User: The target is a bacterial MORN repeat variant: MLEKKEYANGQKVYELEDNVLTYFYEDATVKAKGPFVEDKMEGEWVFYRKTGDLWQVGHFKDNQKHGRWLRYSRDGEVEYDEHFENGKLLKKK

The starting antibody Fv, numbered sequentially along each chain, is: VH: QVQLVQSGAEVKKPGSSVKVSCKASGYTFTTYYINWVRQAPGQGLEYLGIIDPSDGKTNYNEKFKGRVTITADKSTSTAYMELSSLRSEDTAVYYCARTIPSVFPYSINFGVWGQGTMVTVSS VL: DVVMTQSPLSLPVTLGQPASISCRSSQSLRNRRTPQRLYWFQQRPGQSPRRLIYQISSRDSGVPDRFSGSGSGTDFTLKISRVEAEDVGVYYCMQSTYYPATFGQGTKLEIK

Structure prediction before any mutation:
Amino acid sequence: MLEKKEYANGQKVYELEDNVLTYFYEDATVKAKGPFVEDKMEGEWVFYRKTGDLWQVGHFKDNQKHGRWLRYSRDGEVEYDEHFENGKLLKKK
Amino acid sequence: QVQLVQSGAEVKKPGSSVKVSCKASGYTFTTYYINWVRQAPGQGLEYLGIIDPSDGKTNYNEKFKGRVTITADKSTSTAYMELSSLRSEDTAVYYCARTIPSVFPYSINFGVWGQGTMVTVSS
Amino acid sequence: DVVMTQSPLSLPVTLGQPASISCRSSQSLRNRRTPQRLYWFQQRPGQSPRRLIYQISSRDSGVPDRFSGSGSGTDFTLKISRVEAEDVGVYYCMQSTYYPATFGQGTKLEIK
């Protein structure tokens, strides 16, 4: 269960609505969001820079990193591309 | 092992309906979306729609809206696709496929496929 | 709807030689808010489609490393570095960056 949490300025740190958990920066822009089902992070999550640009996309299963995790440069190029299984980084190949 | 097992082939008359089942096993049914796709003989693939089994929410390809209904039964881990007002051009193999849930609504990746169900519509 | 156009539609290849399949989208799949969702599927004769490549370039489990995907924006490519007899079938690209998901027409790969 998630407890309510706010920054010093009163902005919510996160919000759970319709099985989607959204994390915010202090200025209310979206920091991260993704499926949150039965109190667990699941499926594909997106992470944004403060500027609103895509920073990272990754997958969770049962609260653990699972599957492909991509990180993007400010120019939109992939600069990190790794795979996880049950929270552990897999060696490429 | 993850599997999607579909119901058997069907022969239908124009104007009738068909309901194809897709039984999931090897994973927690409510944690993945189920999609439906069809392939007419000798043709390519055509997307029909998607369901989130956890809450029953659906989204349909506009081309089939009004004729297609997708449902899920959590107690049997089974998804269904029903196509009504059948025409001869609906003759196709119908596939269910699984998609990882995403914050991007109905982001589709078709990671695991059922074996297909041939539906033949003939007078 | 985003239209996906494959070329060639028929691809006869000599065993052991490379093959390349092009997929072009009617609008760019690149945007600042979402990843580019471009996939490749293989359908062997008489079988269900099988996902081969997800998110442009990542091979699915059990896919040989002779398969590779690349591209961005509107232009995407599937390459087979050395075609084997088991590679016969129809290959489809698909995008799901924009709803609804849409497939290319398919490219039939045959051994000549």

Expert: All structures and changes in binding described here are predictions, not measurements.

User: What does VH S54Q do in the first trial?

Expert: Predicted binding is essentially unchanged. The CDR-H2 serine only grazes target N19, while the longer glutamine hydrogen-bonds to it. That bond brings no evident advantage, so the starting design remains the running best.

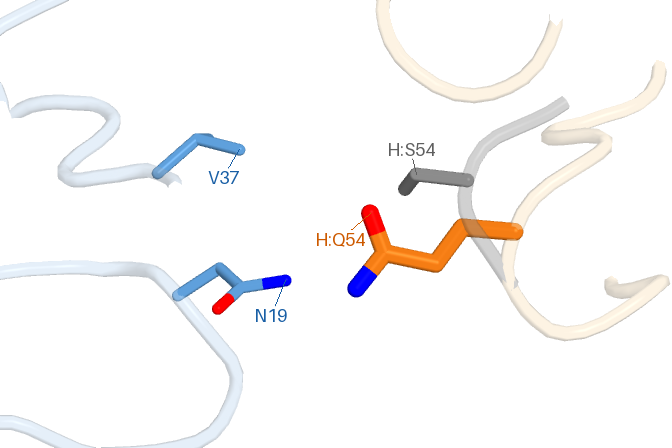
VH S54Q beside target N19 and V37, with the old side chain gray, the new one orange and target residues blue. The close-ups each come from a single predicted structure, whose polar contacts are dashed; some don't hold up in repeat predictions, and the text doesn't count them.

User: What about VL R30S?

Expert: It ranks worse and is dropped. The CDR-L1 arginine forms a salt bridge with target E77 and hydrogen-bonds to the backbone of target G76. Serine cannot be placed reliably, but a short, neutral side chain would forfeit the charge pairing.

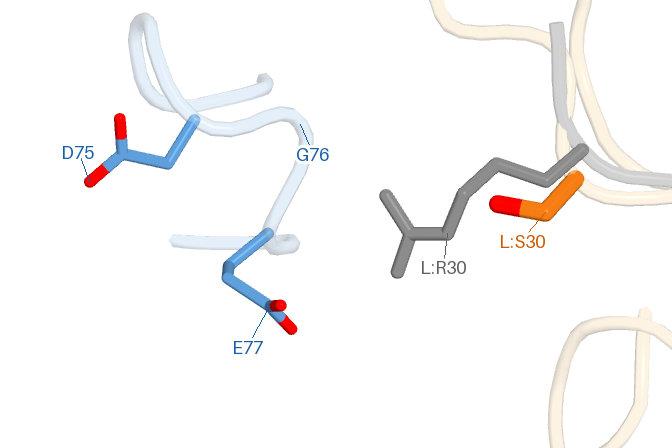
VL R30S overlaid on the earlier pose, near target G76 and E77.

User: How does VH V103D fare?

Expert: Predicted binding is reduced, so valine stays. In CDR-H3, it rests against target K33, G34 and V46 and shares a backbone hydrogen bond with target E44. Aspartate's position is uncertain, though a negative charge probably suits neither the nonpolar contacts nor the nearby glutamate.

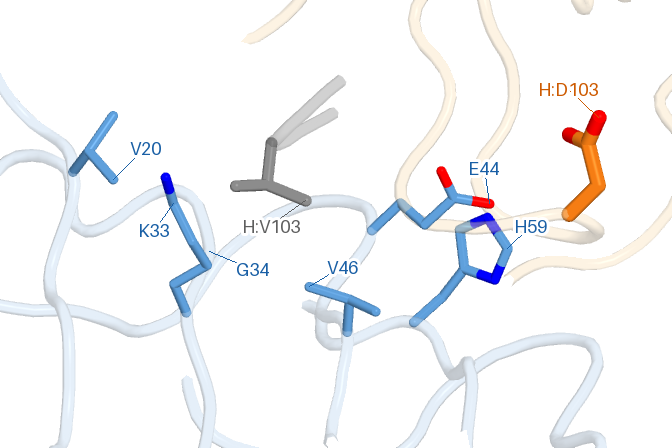
VH V103D overlaid on the earlier pose, near target K33, E44 and V46.

User: And VL R30K?

Expert: It scores about level with the running best and is not adopted. Lysine keeps the salt bridge to target E77 but loses the bond to target G76. Taken with the serine result, this suggests that the positive charge matters more than that hydrogen bond.

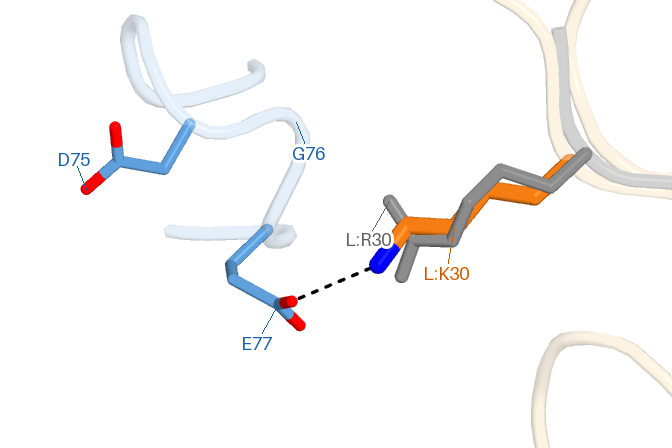
VL R30K with target D75, G76 and E77.

User: What happens with VH F104R?

Expert: The variant is predicted to bind worse and is set aside. The CDR-H3 phenylalanine lies against target E44 and V46. Arginine has no dependable pose, so I can only infer that the ring's packing is worth more than a possible charge pair.

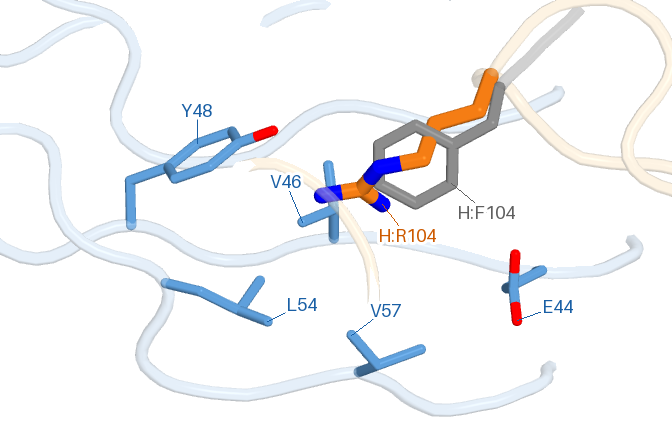
VH F104R overlaid on the earlier pose, near target E44 and V46.

User: What comes of VL S58N?

Expert: It scores below the running best. The CDR-L2 serine, which stays, sits against target R68 and hydrogen-bonds to target H83. Asparagine may not reproduce that geometry, but its contacts are unresolved.

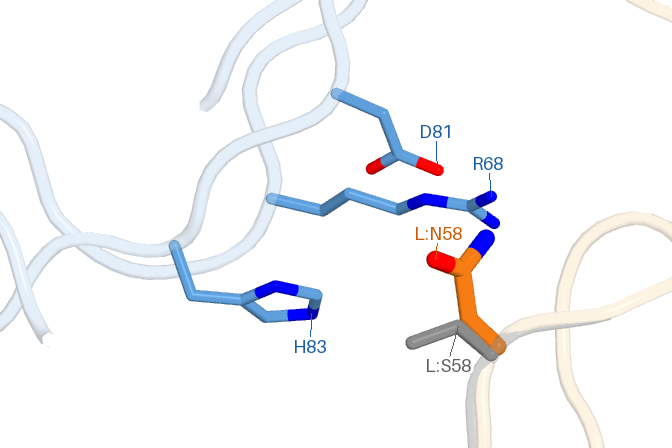
VL S58N overlaid on the earlier pose, near target R68 and H83.

User: How about VH S102F?

Expert: This substitution ranks worse and is discarded. The CDR-H3 serine nestles against target E44 and hydrogen-bonds to it. Phenylalanine lacks the hydroxyl and may be too bulky, although its placement is unclear.

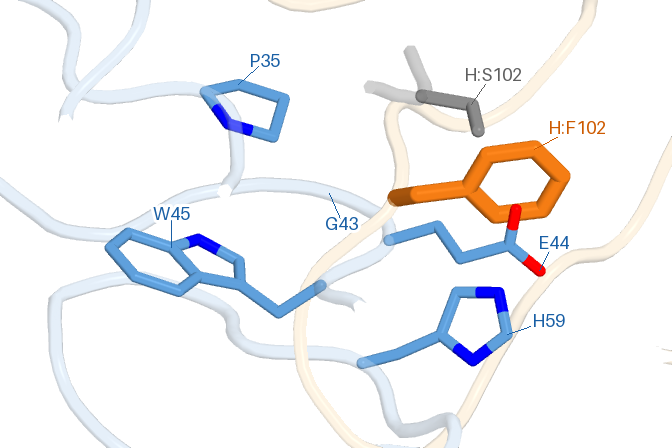
VH S102F overlaid on the earlier pose, near target P35, G43 and E44.

User: What if VH I100V and VL S58L are made together?

Expert: The pair ranks about the same, and neither is kept. Beforehand, VH I100 in CDR-H3 touches target G43, while VL S58 contacts target R68 and H83. Neither replacement is placed with confidence, so the contacts do not explain why this pair is tolerated when VL S58N is not.

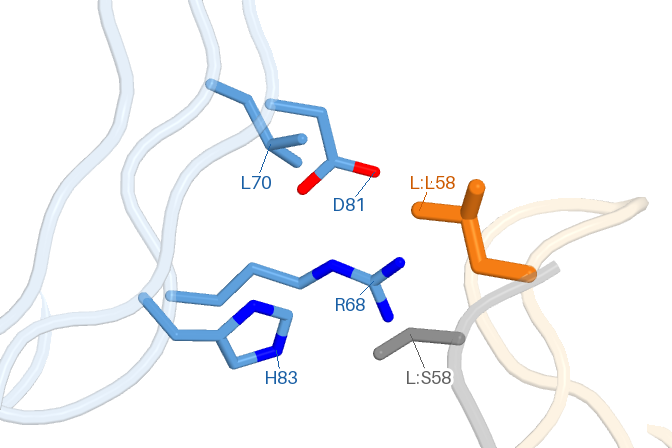
VL S58L with target R68, L70, D81 and H83.

User: What is the effect of VH D52Y?

Expert: Predicted binding is improved, making this the running best. The CDR-H2 aspartate has no stable target contact, whereas tyrosine lies against target D18 and hydrogen-bonds to its backbone and to target N19. A larger, neutral side chain plausibly suits this acidic loop better.

The interface also shifts. VH T28 gains a hydrogen bond to target E38, VH T31 meets target V37, and VH D55 comes near the like-charged target D18. Meanwhile, VH I100 leaves target G43, and VH P101 and S102 lose their hydrogen bonds to target E44.

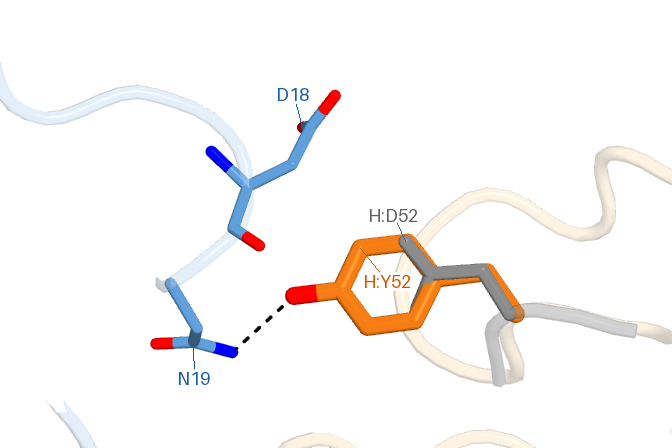
VH D52Y near target D18 and N19, with the old binder overlaid on the new pose.

User: Where does VH T31S land?

Expert: It scores above the running best and is carried forward with VH D52Y. The CDR-H1 threonine leans on target V37, while serine instead hydrogen-bonds through its backbone to target N19. VH K57 also gains a salt bridge to target D18. Removing a methyl group may let the loops settle differently.

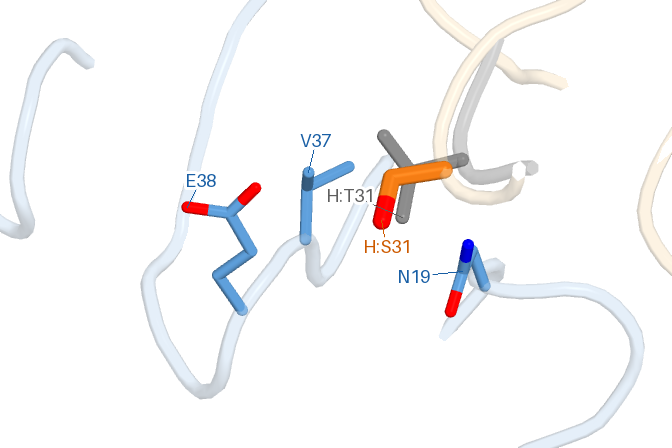
VH T31S with target N19, V37 and E38.

User: And VH P105Y?

Expert: It ranks far worse, so proline stays. This CDR-H3 residue has no persistent target contact, and tyrosine's pose is uncertain, leaving the result unexplained by contacts. Proline may help hold the loop's shape.

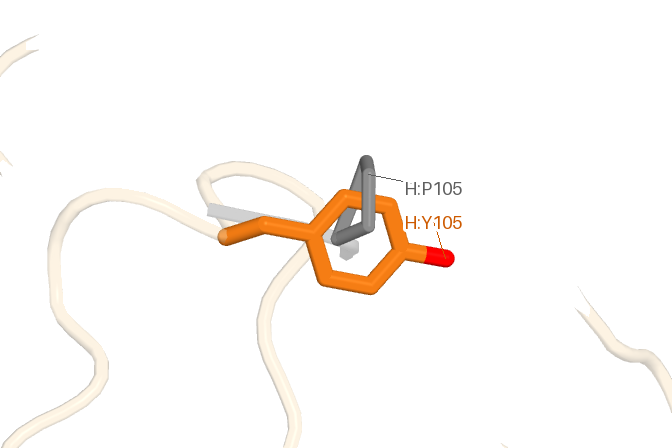
VH P105Y overlaid on the earlier pose, with no target residue close enough to draw.

User: What does VL P35L do?

Expert: Predicted binding is sharply reduced, and the substitution is rejected. The CDR-L1 proline fits against target V46, L54 and V57. Leucine cannot be positioned reliably, but since it is also nonpolar, proline's compact shape or rigid backbone probably matters.

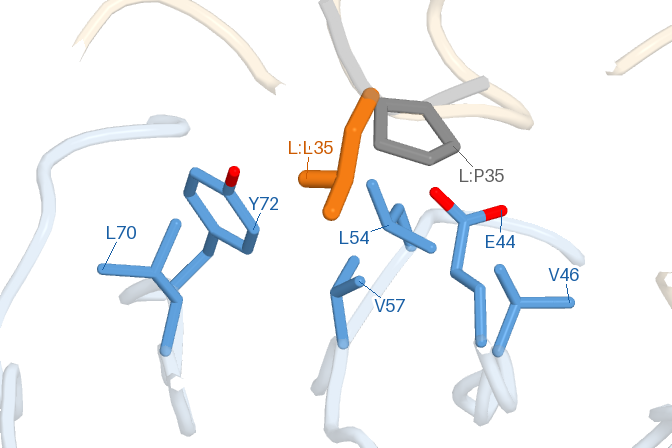
VL P35L overlaid on the earlier pose, near target V46, L54 and V57.

User: How do VH S102T and VL R37K fare together?

Expert: They score below the running best, and both are dropped. VH position 102 trades a faint contact with target V20 for one with target E44. In CDR-L1, lysine keeps the salt bridge to target E44 but lacks arginine's packing against it.

Elsewhere, VH F104 gains contact with target V46, but VH S31 and P101 lose contacts with target N19, and VH I100 with target P35. Neither substitution can be blamed alone.

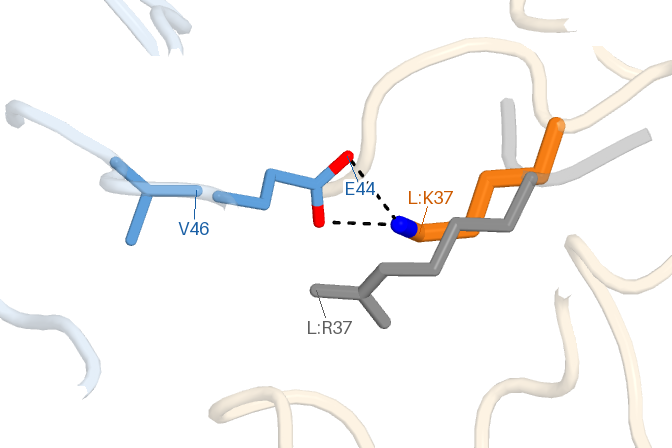
VL R37K with target E44 and V46.

User: What about VH I100S?

Expert: The variant is predicted to bind far worse, so isoleucine stays. In the running best, it rests on target P35 and G43. Serine's contacts are unknown, but a small polar group probably cannot replace that nonpolar packing. This fits the earlier tolerance of valine, albeit in a pair.

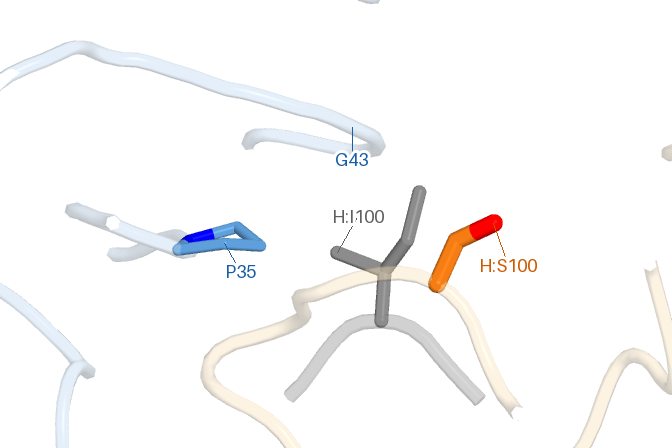
VH I100S overlaid on the earlier pose, near target P35 and G43.

User: What happens with VH S102G plus VL Q55L?

Expert: The pair ranks better, and both enter the running best. At VH position 102, serine brushes target V20, while glycine lightly touches target V20 and P35. In CDR-L2, leucine keeps glutamine's backbone hydrogen bond to target R68 and adds packing against it. Either that packing or glycine's flexibility could help, but the trial does not separate them.

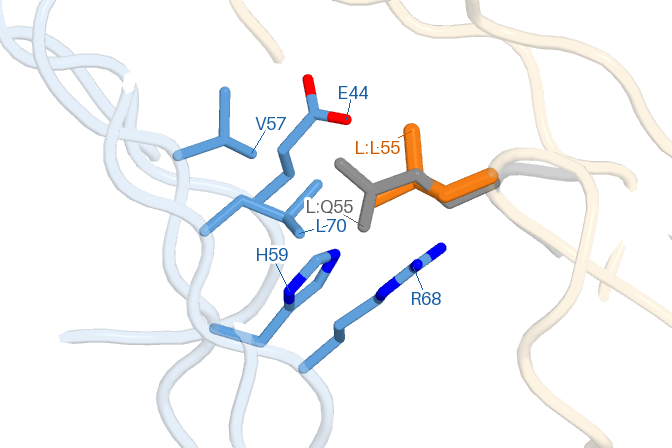
VL Q55L with target H59, R68 and L70.

User: How does VH T28K compare?

Expert: Predicted binding is about the same, and threonine stays. Its hydrogen bond from CDR-H1 to target E38 gives way to lysine packing. No salt bridge appears despite the opposite charges, so this may be an even trade.

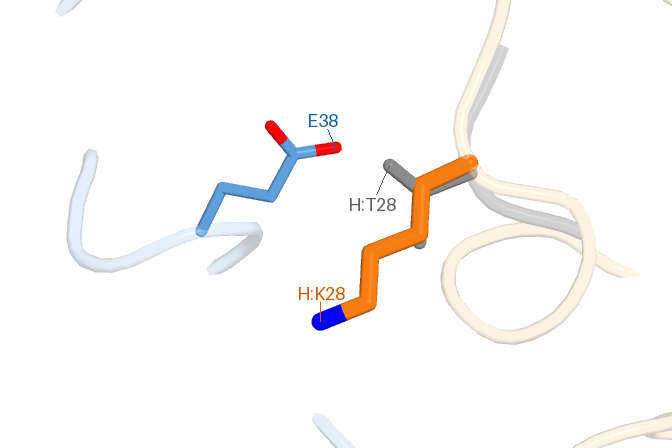
VH T28K with target E38.

User: Which design is best overall?

Expert: The one carrying VH T31S, D52Y and S102G with VL Q55L. It ranks far better than the start, with moderate confidence in its predicted interface.

Its sequence is: VH: QVQLVQSGAEVKKPGSSVKVSCKASGYTFTSYYINWVRQAPGQGLEYLGIIYPSDGKTNYNEKFKGRVTITADKSTSTAYMELSSLRSEDTAVYYCARTIPGVFPYSINFGVWGQGTMVTVSS VL: DVVMTQSPLSLPVTLGQPASISCRSSQSLRNRRTPQRLYWFQQRPGQSPRRLIYLISSRDSGVPDRFSGSGSGTDFTLKISRVEAEDVGVYYCMQSTYYPATFGQGTKLEIK

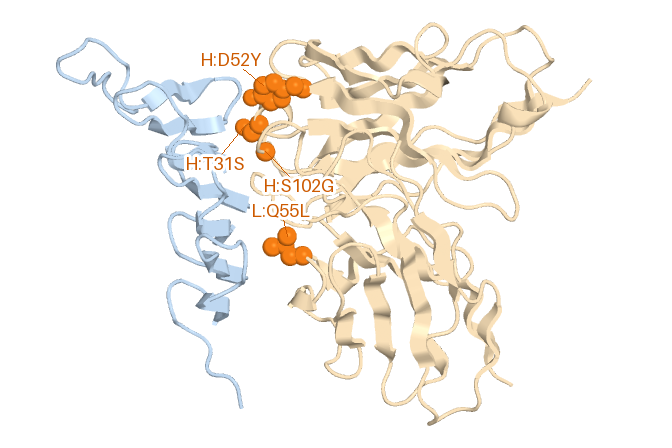
The whole final complex, with the target pale blue, the binder pale orange and side chains that differ from the start as orange spheres.

User: What does this target want from a binder?

Expert: The predictions favor nonpolar packing by VH I100 on target P35 and G43, VH V103 on target K33 and V46, and VL P35 on target V46, L54 and V57. They also favor tyrosine at VH 52 against target D18 and N19, with a small serine at VH 31.

Positive side chains meet the target's acids: VH K57, VL R32 and VL R37 pair with target D18, D53 and E44, respectively. VL Y54, L55, S57 and S58 surround target R68 with packing and hydrogen bonds, though VL L55 is supported only together with VH G102.

The predictions argue against replacing VH P105 or VL P35 with larger residues, and against serine at VH 100, aspartate at VH 103, bulk at VH 102 or asparagine at VL 58. In the starting design they also prefer a positive charge at VL 30 and phenylalanine over arginine at VH 104, although neither position is among the final contacts.